The binder covers a patch of a Haloarculaceae beta-lactamase where a largely nonpolar helix face lies beside beta strands, with polar loops at the rim. All structures and binding effects here are computed estimates that experiments would have to confirm.

Target sequence: MTLATVATDWEHDRRGVPADEVDDVPDDATTWACLGRTNENDVPTAITIYNANGDGGYVTVAVDNDLEGVEEYNNIGAAAVGAMDLMDEYGASE

Starting minibinder, 64 residues: MLTIKMPLAPGLDAYFIKEDGRYFLVAYFDGEEILPAKEVDADNSDYVQSLIEEAIEIYEELLQ

Folding the sequences together gives this model.
Amino acid sequence: MTLATVATDWEHDRRGVPADEVDDVPDDATTWACLGRTNENDVPTAITIYNANGDGGYVTVAVDNDLEGVEEYNNIGAAAVGAMDLMDEYGASE
Amino acid sequence: MLTIKMPLAPGLDAYFIKEDGRYFLVAYFDGEEILPAKEVDADNSDYVQSLIEEAIEIYEELLQ
């Protein structure tokens, strides 16, 4: 039985920050997903997954339009799992 | 339930799903399931990558 206990307020965003605008992400990386939510105080959080091909995957977290962190992963699959953990962390800790 | 859609190639989409603390990966080509849902471990990125590579191999065989 599927339970939707998190993520109902995360939306797949139609925009994302291009990789060449993020210092710690390779300039030629491709944005694969951007997920966004807004908390009760209208503070947005965006989690972006970049595919850097041979350089692995990168996940960024921006809160209130400020980059809080960049996580590097060995591959895009690991990046996707990491992004899901961040979605739980930023969704649950509000 | 969390779901992330990741386009791996033209027409090939991988879906990563987190449900009740369990992670799953499934892949579709043009809406048809080509990699059945497989439970994955968040700490075993090599297995996750191997599933992605398997989905790509199946996809490439279908294009031939």

At the outset, the binder's first strand sets L2 and I4 against target M84 and M87, and M6 and L8 against target W32. Its second and third strands meet the target helix through F16, K18 and Y23, while its own helix lies by target N75, G77 and A78. Each round makes one or two swaps in the running best and is compared with it.

Problem: Is P7R predicted to leave the binder's affinity intact?

Solution: No, predicted affinity actually rises sharply. In the binder's first strand, P7 only grazes target W32, whereas R7 forms a backbone-to-backbone hydrogen bond with it. Proline lacks an amide hydrogen and fits poorly into paired strands, so its removal probably matters more than the added charge. Binder K5 also gains packing against target H12 and D13 and a salt bridge to D13, while binder M6 and F16 lose some contacts. P7R joins the running best.

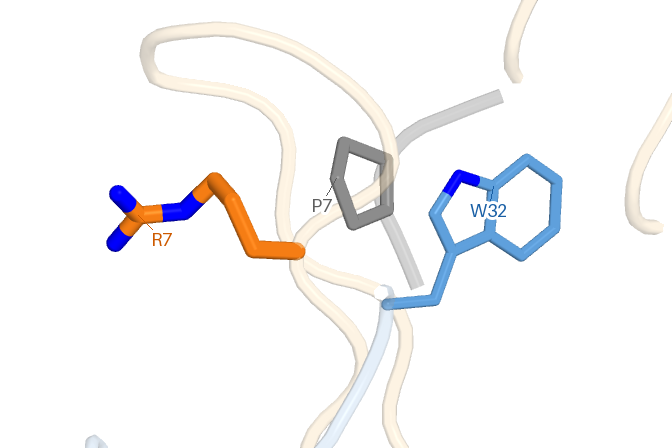
P7R beside target W32, with the old side chain in gray, the new one in orange and the target in blue. Each close-up shows one of several predicted models, with close polar atoms joined by dashes; the discussion ignores those that don't recur across predictions.

Problem: What do Q49N and I52F do to the binder's predicted affinity?

Solution: Nothing meaningful; it holds steady in the prediction. On the binder's helix, N49 still touches target N75 but lacks glutamine's hydrogen bonds to the backbone of target I76 and G77. F52 keeps isoleucine's contacts with target W32 and I76 and adds G77. Extra packing may offset the lost bonds. Neither swap is kept.

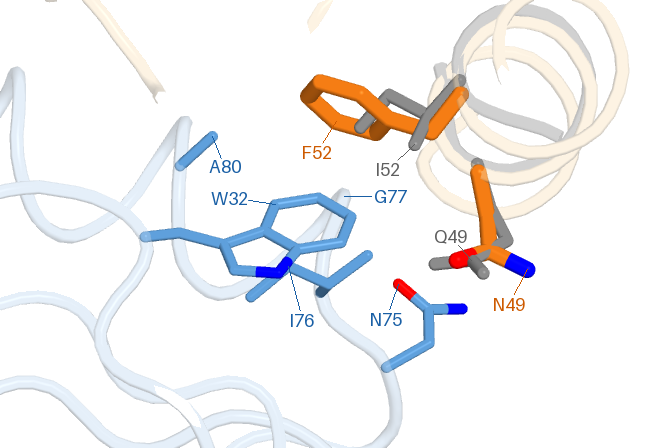
Q49N and I52F among target W32, N75, I76 and G77.

Problem: Do V48I and E53Y weaken or strengthen the modelled association with the target?

Solution: They are predicted to strengthen it. In the binder's helix, I48 rests on target G77 as valine does. E53 has no stable contact, while Y53 brushes target W32, N51 and I76. Binder A42 also gains target V81, and binder S45 gains target G77 and a hydrogen bond to N75. Greater nonpolar bulk may seat the helix better, though neither swap can be credited alone. Both carry forward.

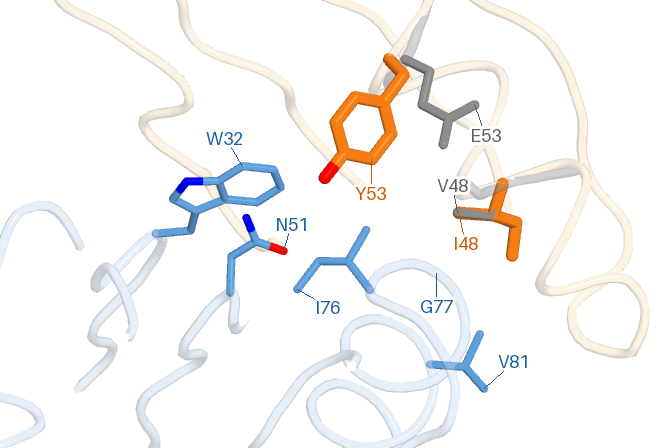
V48I and E53Y with target W32, N51, I76 and G77.

Problem: Do K5R and Y23F leave the computed affinity intact?

Solution: Yes, computed affinity is about the same. On the binder's first strand, R5 gives up lysine's salt bridge to target D13 but hydrogen bonds with target H12, plausibly an even trade. On the third strand, F23 keeps only a faint contact with target M84. The running best is unchanged.

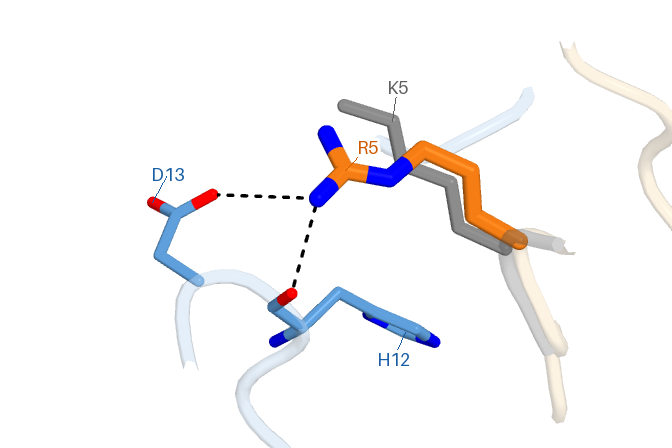
K5R next to target H12 and D13.

Problem: What does Y23F alone do to predicted affinity?

Solution: Nothing of note is predicted. Binder Y23 skims target M84 and D85, and F23 skims only M84. The hydroxyl appears dispensable in this design, which also suggests that K5R is roughly neutral in the previous round. The swap is set aside.

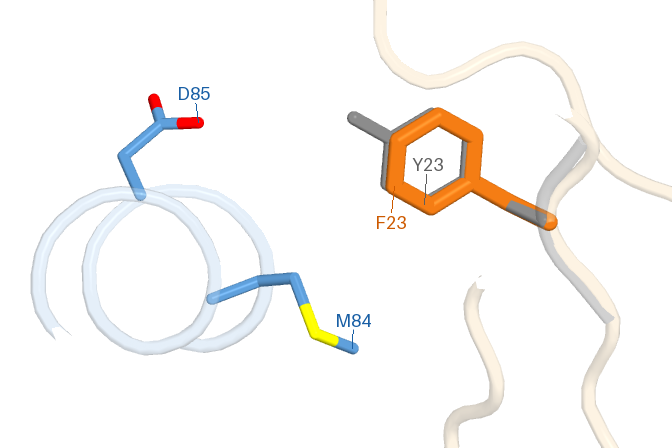
Y23F near target M84 and D85.

Problem: Does the variant with L8E and F24M weaken or strengthen the predicted association?

Solution: It weakens the predicted association. L8, on the binder's first strand, lies against target W32; E8 loses that contact and sits near the negative charge of target D13. Binder position 24, on the third strand, makes no lasting contact either way. Lost packing and charge repulsion are the likely cause, although F24M could affect the binder's fold. Both swaps are dropped.

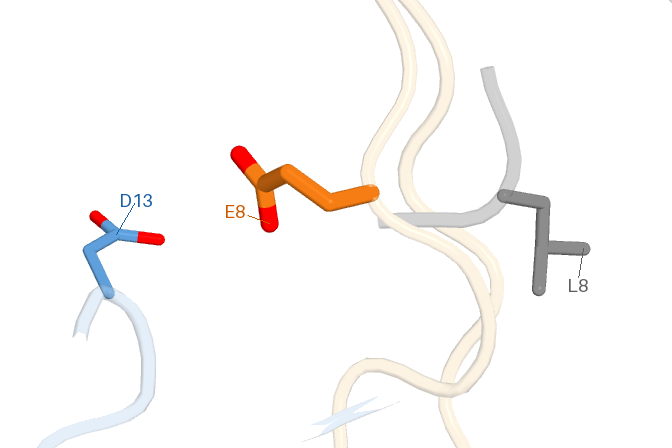
L8E near target D13, with the old binder laid onto the new pose.

Problem: Is F16Y expected to leave affinity intact?

Solution: Yes, expected affinity is intact. Either ring on the binder's second strand covers target A80, V81 and M84. The added hydroxyl finds no hydrogen bond on this nonpolar stretch of helix, so it seems to offer little. The running best keeps F16.

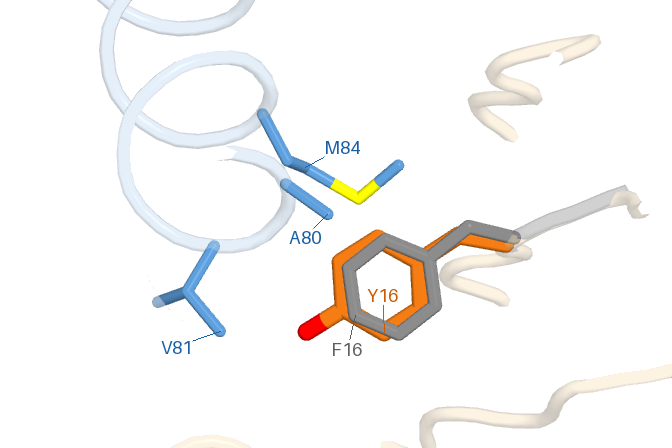
F16Y against target A80, V81 and M84.

Problem: What does Y53F do to the binder's modelled affinity?

Solution: Modelled affinity hardly moves. On the binder's helix, Y53 lightly touches target W32, N51 and I76, while F53 has no consistent contact. Those glancing contacts are therefore unlikely to explain the gain from V48I and E53Y. Y53 stays.

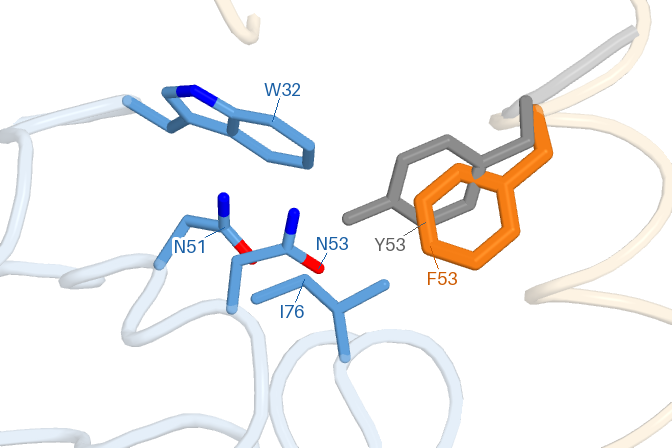
Y53F with target W32, N51 and I76.

Problem: Do M6V and E19N weaken or strengthen the computed association?

Solution: They weaken it greatly in the prediction. On the binder's first strand, M6 grazes target W32 and A33, whereas V6 settles against W32. Position 19, on the second strand, stays off the target. Binder K5 loses its contacts with target H12 and D13, salt bridge included, although binder F16 and K18 gain contacts. Branched valine may shift the first strand, but the contacts do not fully explain so large a drop, and the swaps are not tested separately. Neither is kept.

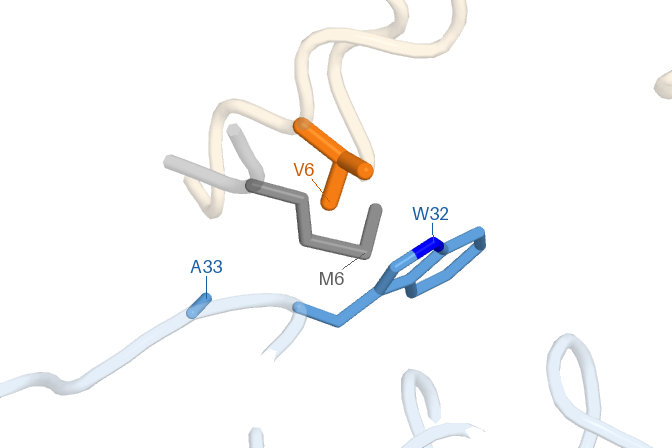
M6V beside target W32 and A33.

Problem: Does A42L leave the predicted affinity intact?

Solution: No, predicted affinity drops. A42, in a binder loop, touches target V81, and leucine reaches target Y73 and A78 as well. Added contact does not itself explain a loss; perhaps the larger side chain crowds the target helix. The running best retains alanine.

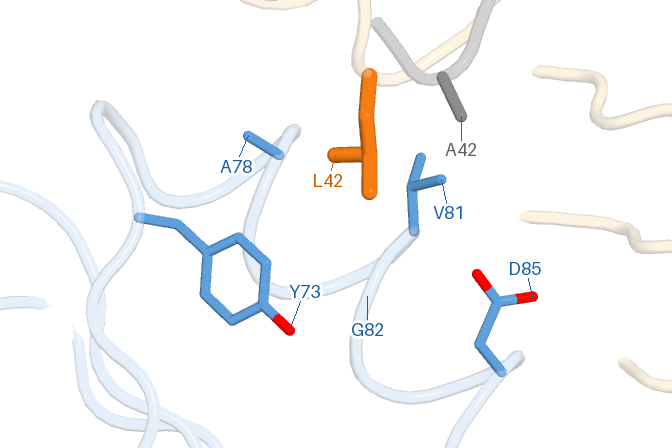
A42L with target Y73, A78 and V81, the old binder superimposed on the new pose.

Problem: What does R7N do to the computed affinity for the target?

Solution: Computed affinity holds steady. Binder N7 makes the same backbone hydrogen bond with target W32 as R7. This supports the inference that P7R helps by freeing the backbone, with little owed to arginine's side chain. R7 remains.

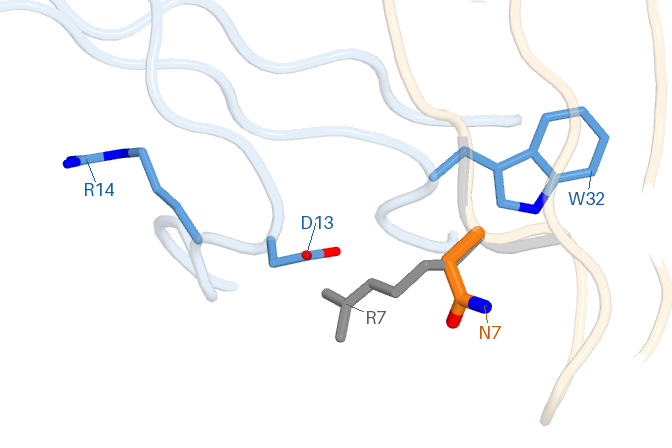
R7N with target D13, R14 and W32.

Problem: Do L2Y and Q49H weaken or strengthen the modelled association?

Solution: They are predicted to do neither. On the binder's first strand, Y2 keeps leucine's contacts with target M84, M87 and D88, adding W10 and a hydrogen bond to D88. On the binder's helix, H49 still meets target N75 and I76 but loses the hydrogen bond to the I76 backbone, and binder S45 loses its bond to target N75. Gains and losses may cancel. The running best stands.

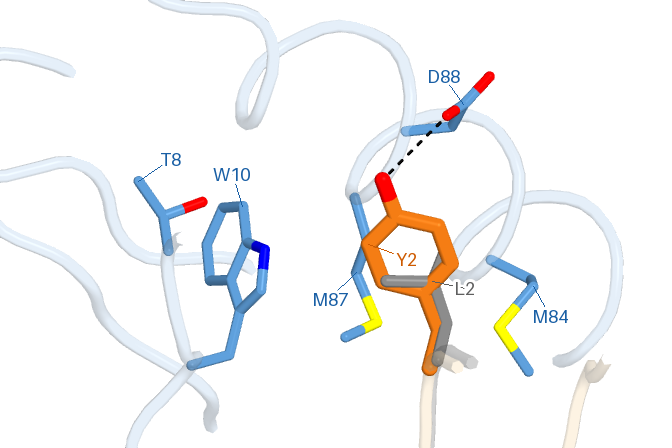
L2Y among target W10, M84, M87 and D88.

Problem: Are I4R and E19M expected to leave affinity intact?

Solution: No, expected affinity falls steeply. I4, on the binder's first strand, nestles among target L35, I49, A83, M84 and M87, while binder E19 has no stable contact. The variant cannot be placed reliably on the target, so its contacts are unknown. Putting charged arginine into a hydrophobic pocket is the probable cause, though E19M may contribute. Both are discarded.

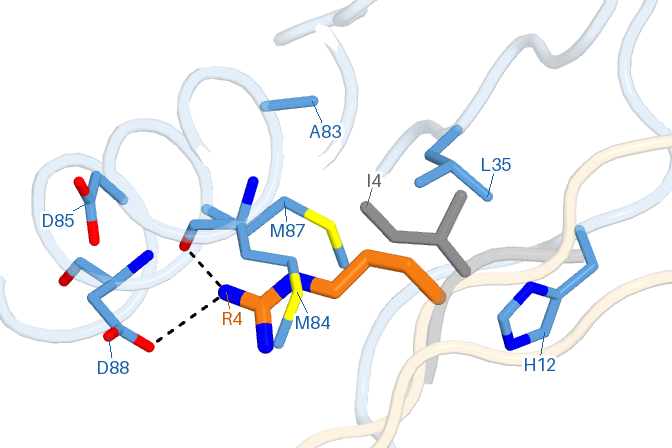
I4R with target L35, A83, M84 and M87.

Problem: What do M1S and Q49N do to the binder's predicted affinity?

Solution: They raise predicted affinity. At the binder's tip, M1 brushes target T8, and S1 has no regular partner. Binder N49 keeps glutamine's contact with target N75 and its hydrogen bond to the I76 backbone, while packing against I76 passes to binder I52. Binder M6 gains target A80, but binder A42 and S45 lose contacts. These shifts give no clear explanation, and since Q49N brings no gain alongside I52F in an earlier background, credit remains unassigned. Both swaps enter the running best.

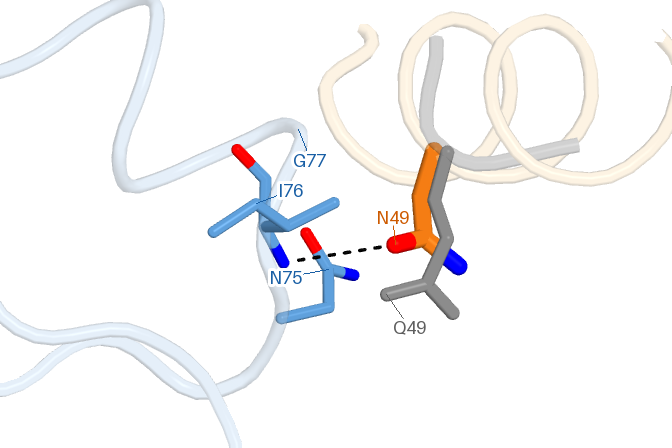
Q49N beside target N75, I76 and G77.

Problem: Does the variant with L2F and I17L weaken or strengthen the computed association?

Solution: It weakens the computed association. Binder F2 keeps target M87 and D88 but loses leucine's contact with M84. On the binder's second strand, I17 skims target M84, whereas L17 meets M1 and L3 at the target's N terminus. Ring size alone seems an unlikely cause, since tyrosine, which keeps M84, is tolerated at binder position 2 alongside Q49H. Losing M84 may matter, but either swap could be responsible. Neither carries forward.

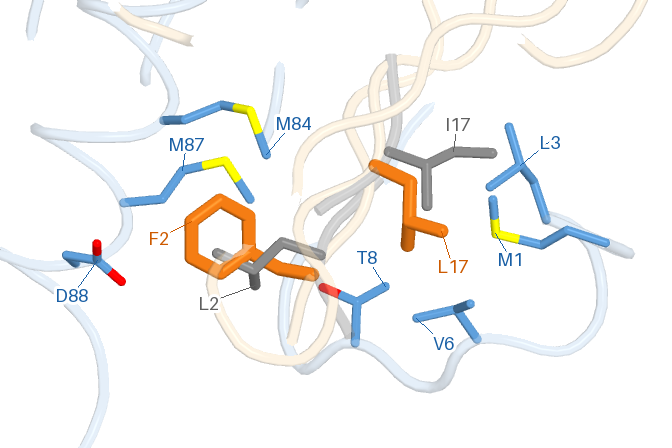
L2F and I17L with target M1, L3, M84, M87 and D88.

Problem: Do R7K and F16L leave the modelled affinity intact?

Solution: Yes, modelled affinity is essentially unchanged. Binder K7 preserves the backbone hydrogen bond with target W32, and binder L16 covers target A80, V81 and M84 as phenylalanine does. That patch apparently accepts nonpolar bulk with or without a ring. The running best stays as it is.

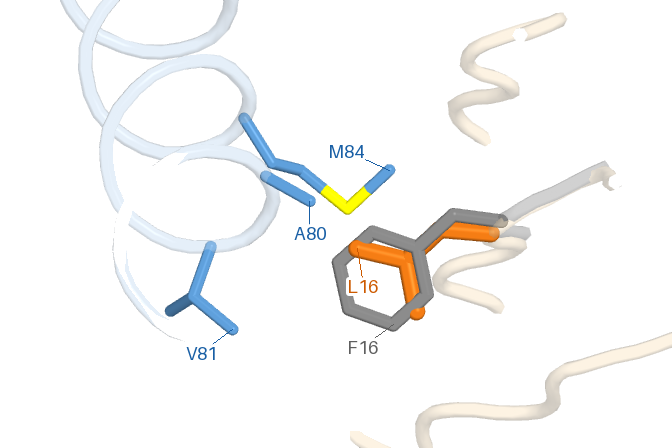
F16L against target A80, V81 and M84.

The best design overall carries M1S, P7R, V48I, Q49N and E53Y, and is predicted to bind far better than the start, with a confidently modelled interface.

Final sequence: SLTIKMRLAPGLDAYFIKEDGRYFLVAYFDGEEILPAKEVDADNSDYINSLIYEAIEIYEELLQ

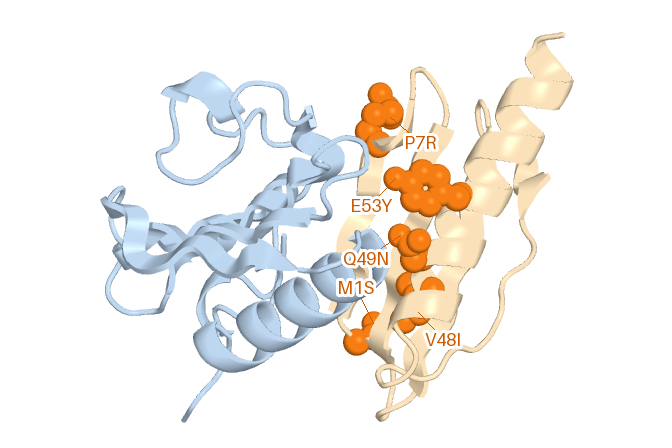
The whole final complex, with the target in pale blue, the binder in pale orange and side chains that differ from the start as orange spheres.

The predictions favor a binder whose first strand carries much of the interface. Position 7 needs a backbone able to bond with target W32, and arginine, asparagine and lysine all serve. Hydrophobic side chains suit binder position 4 in the pocket by target L35, position 2 on target M84 and M87, and position 8 on target W32. Lysine or arginine at binder position 5 engages the target loop around H12.

Beyond that strand, the predictions accept phenylalanine, tyrosine or leucine at binder position 16 and prefer alanine to leucine at 42. On the binder's helix they favor I48 over target G77, introduced with Y53, and a polar side chain at 49 that can bond to the target's I76 backbone. They argue against proline at binder position 7 and, less certainly because the swaps come in pairs, against charge at 4 or 8, valine at 6 and phenylalanine at 2.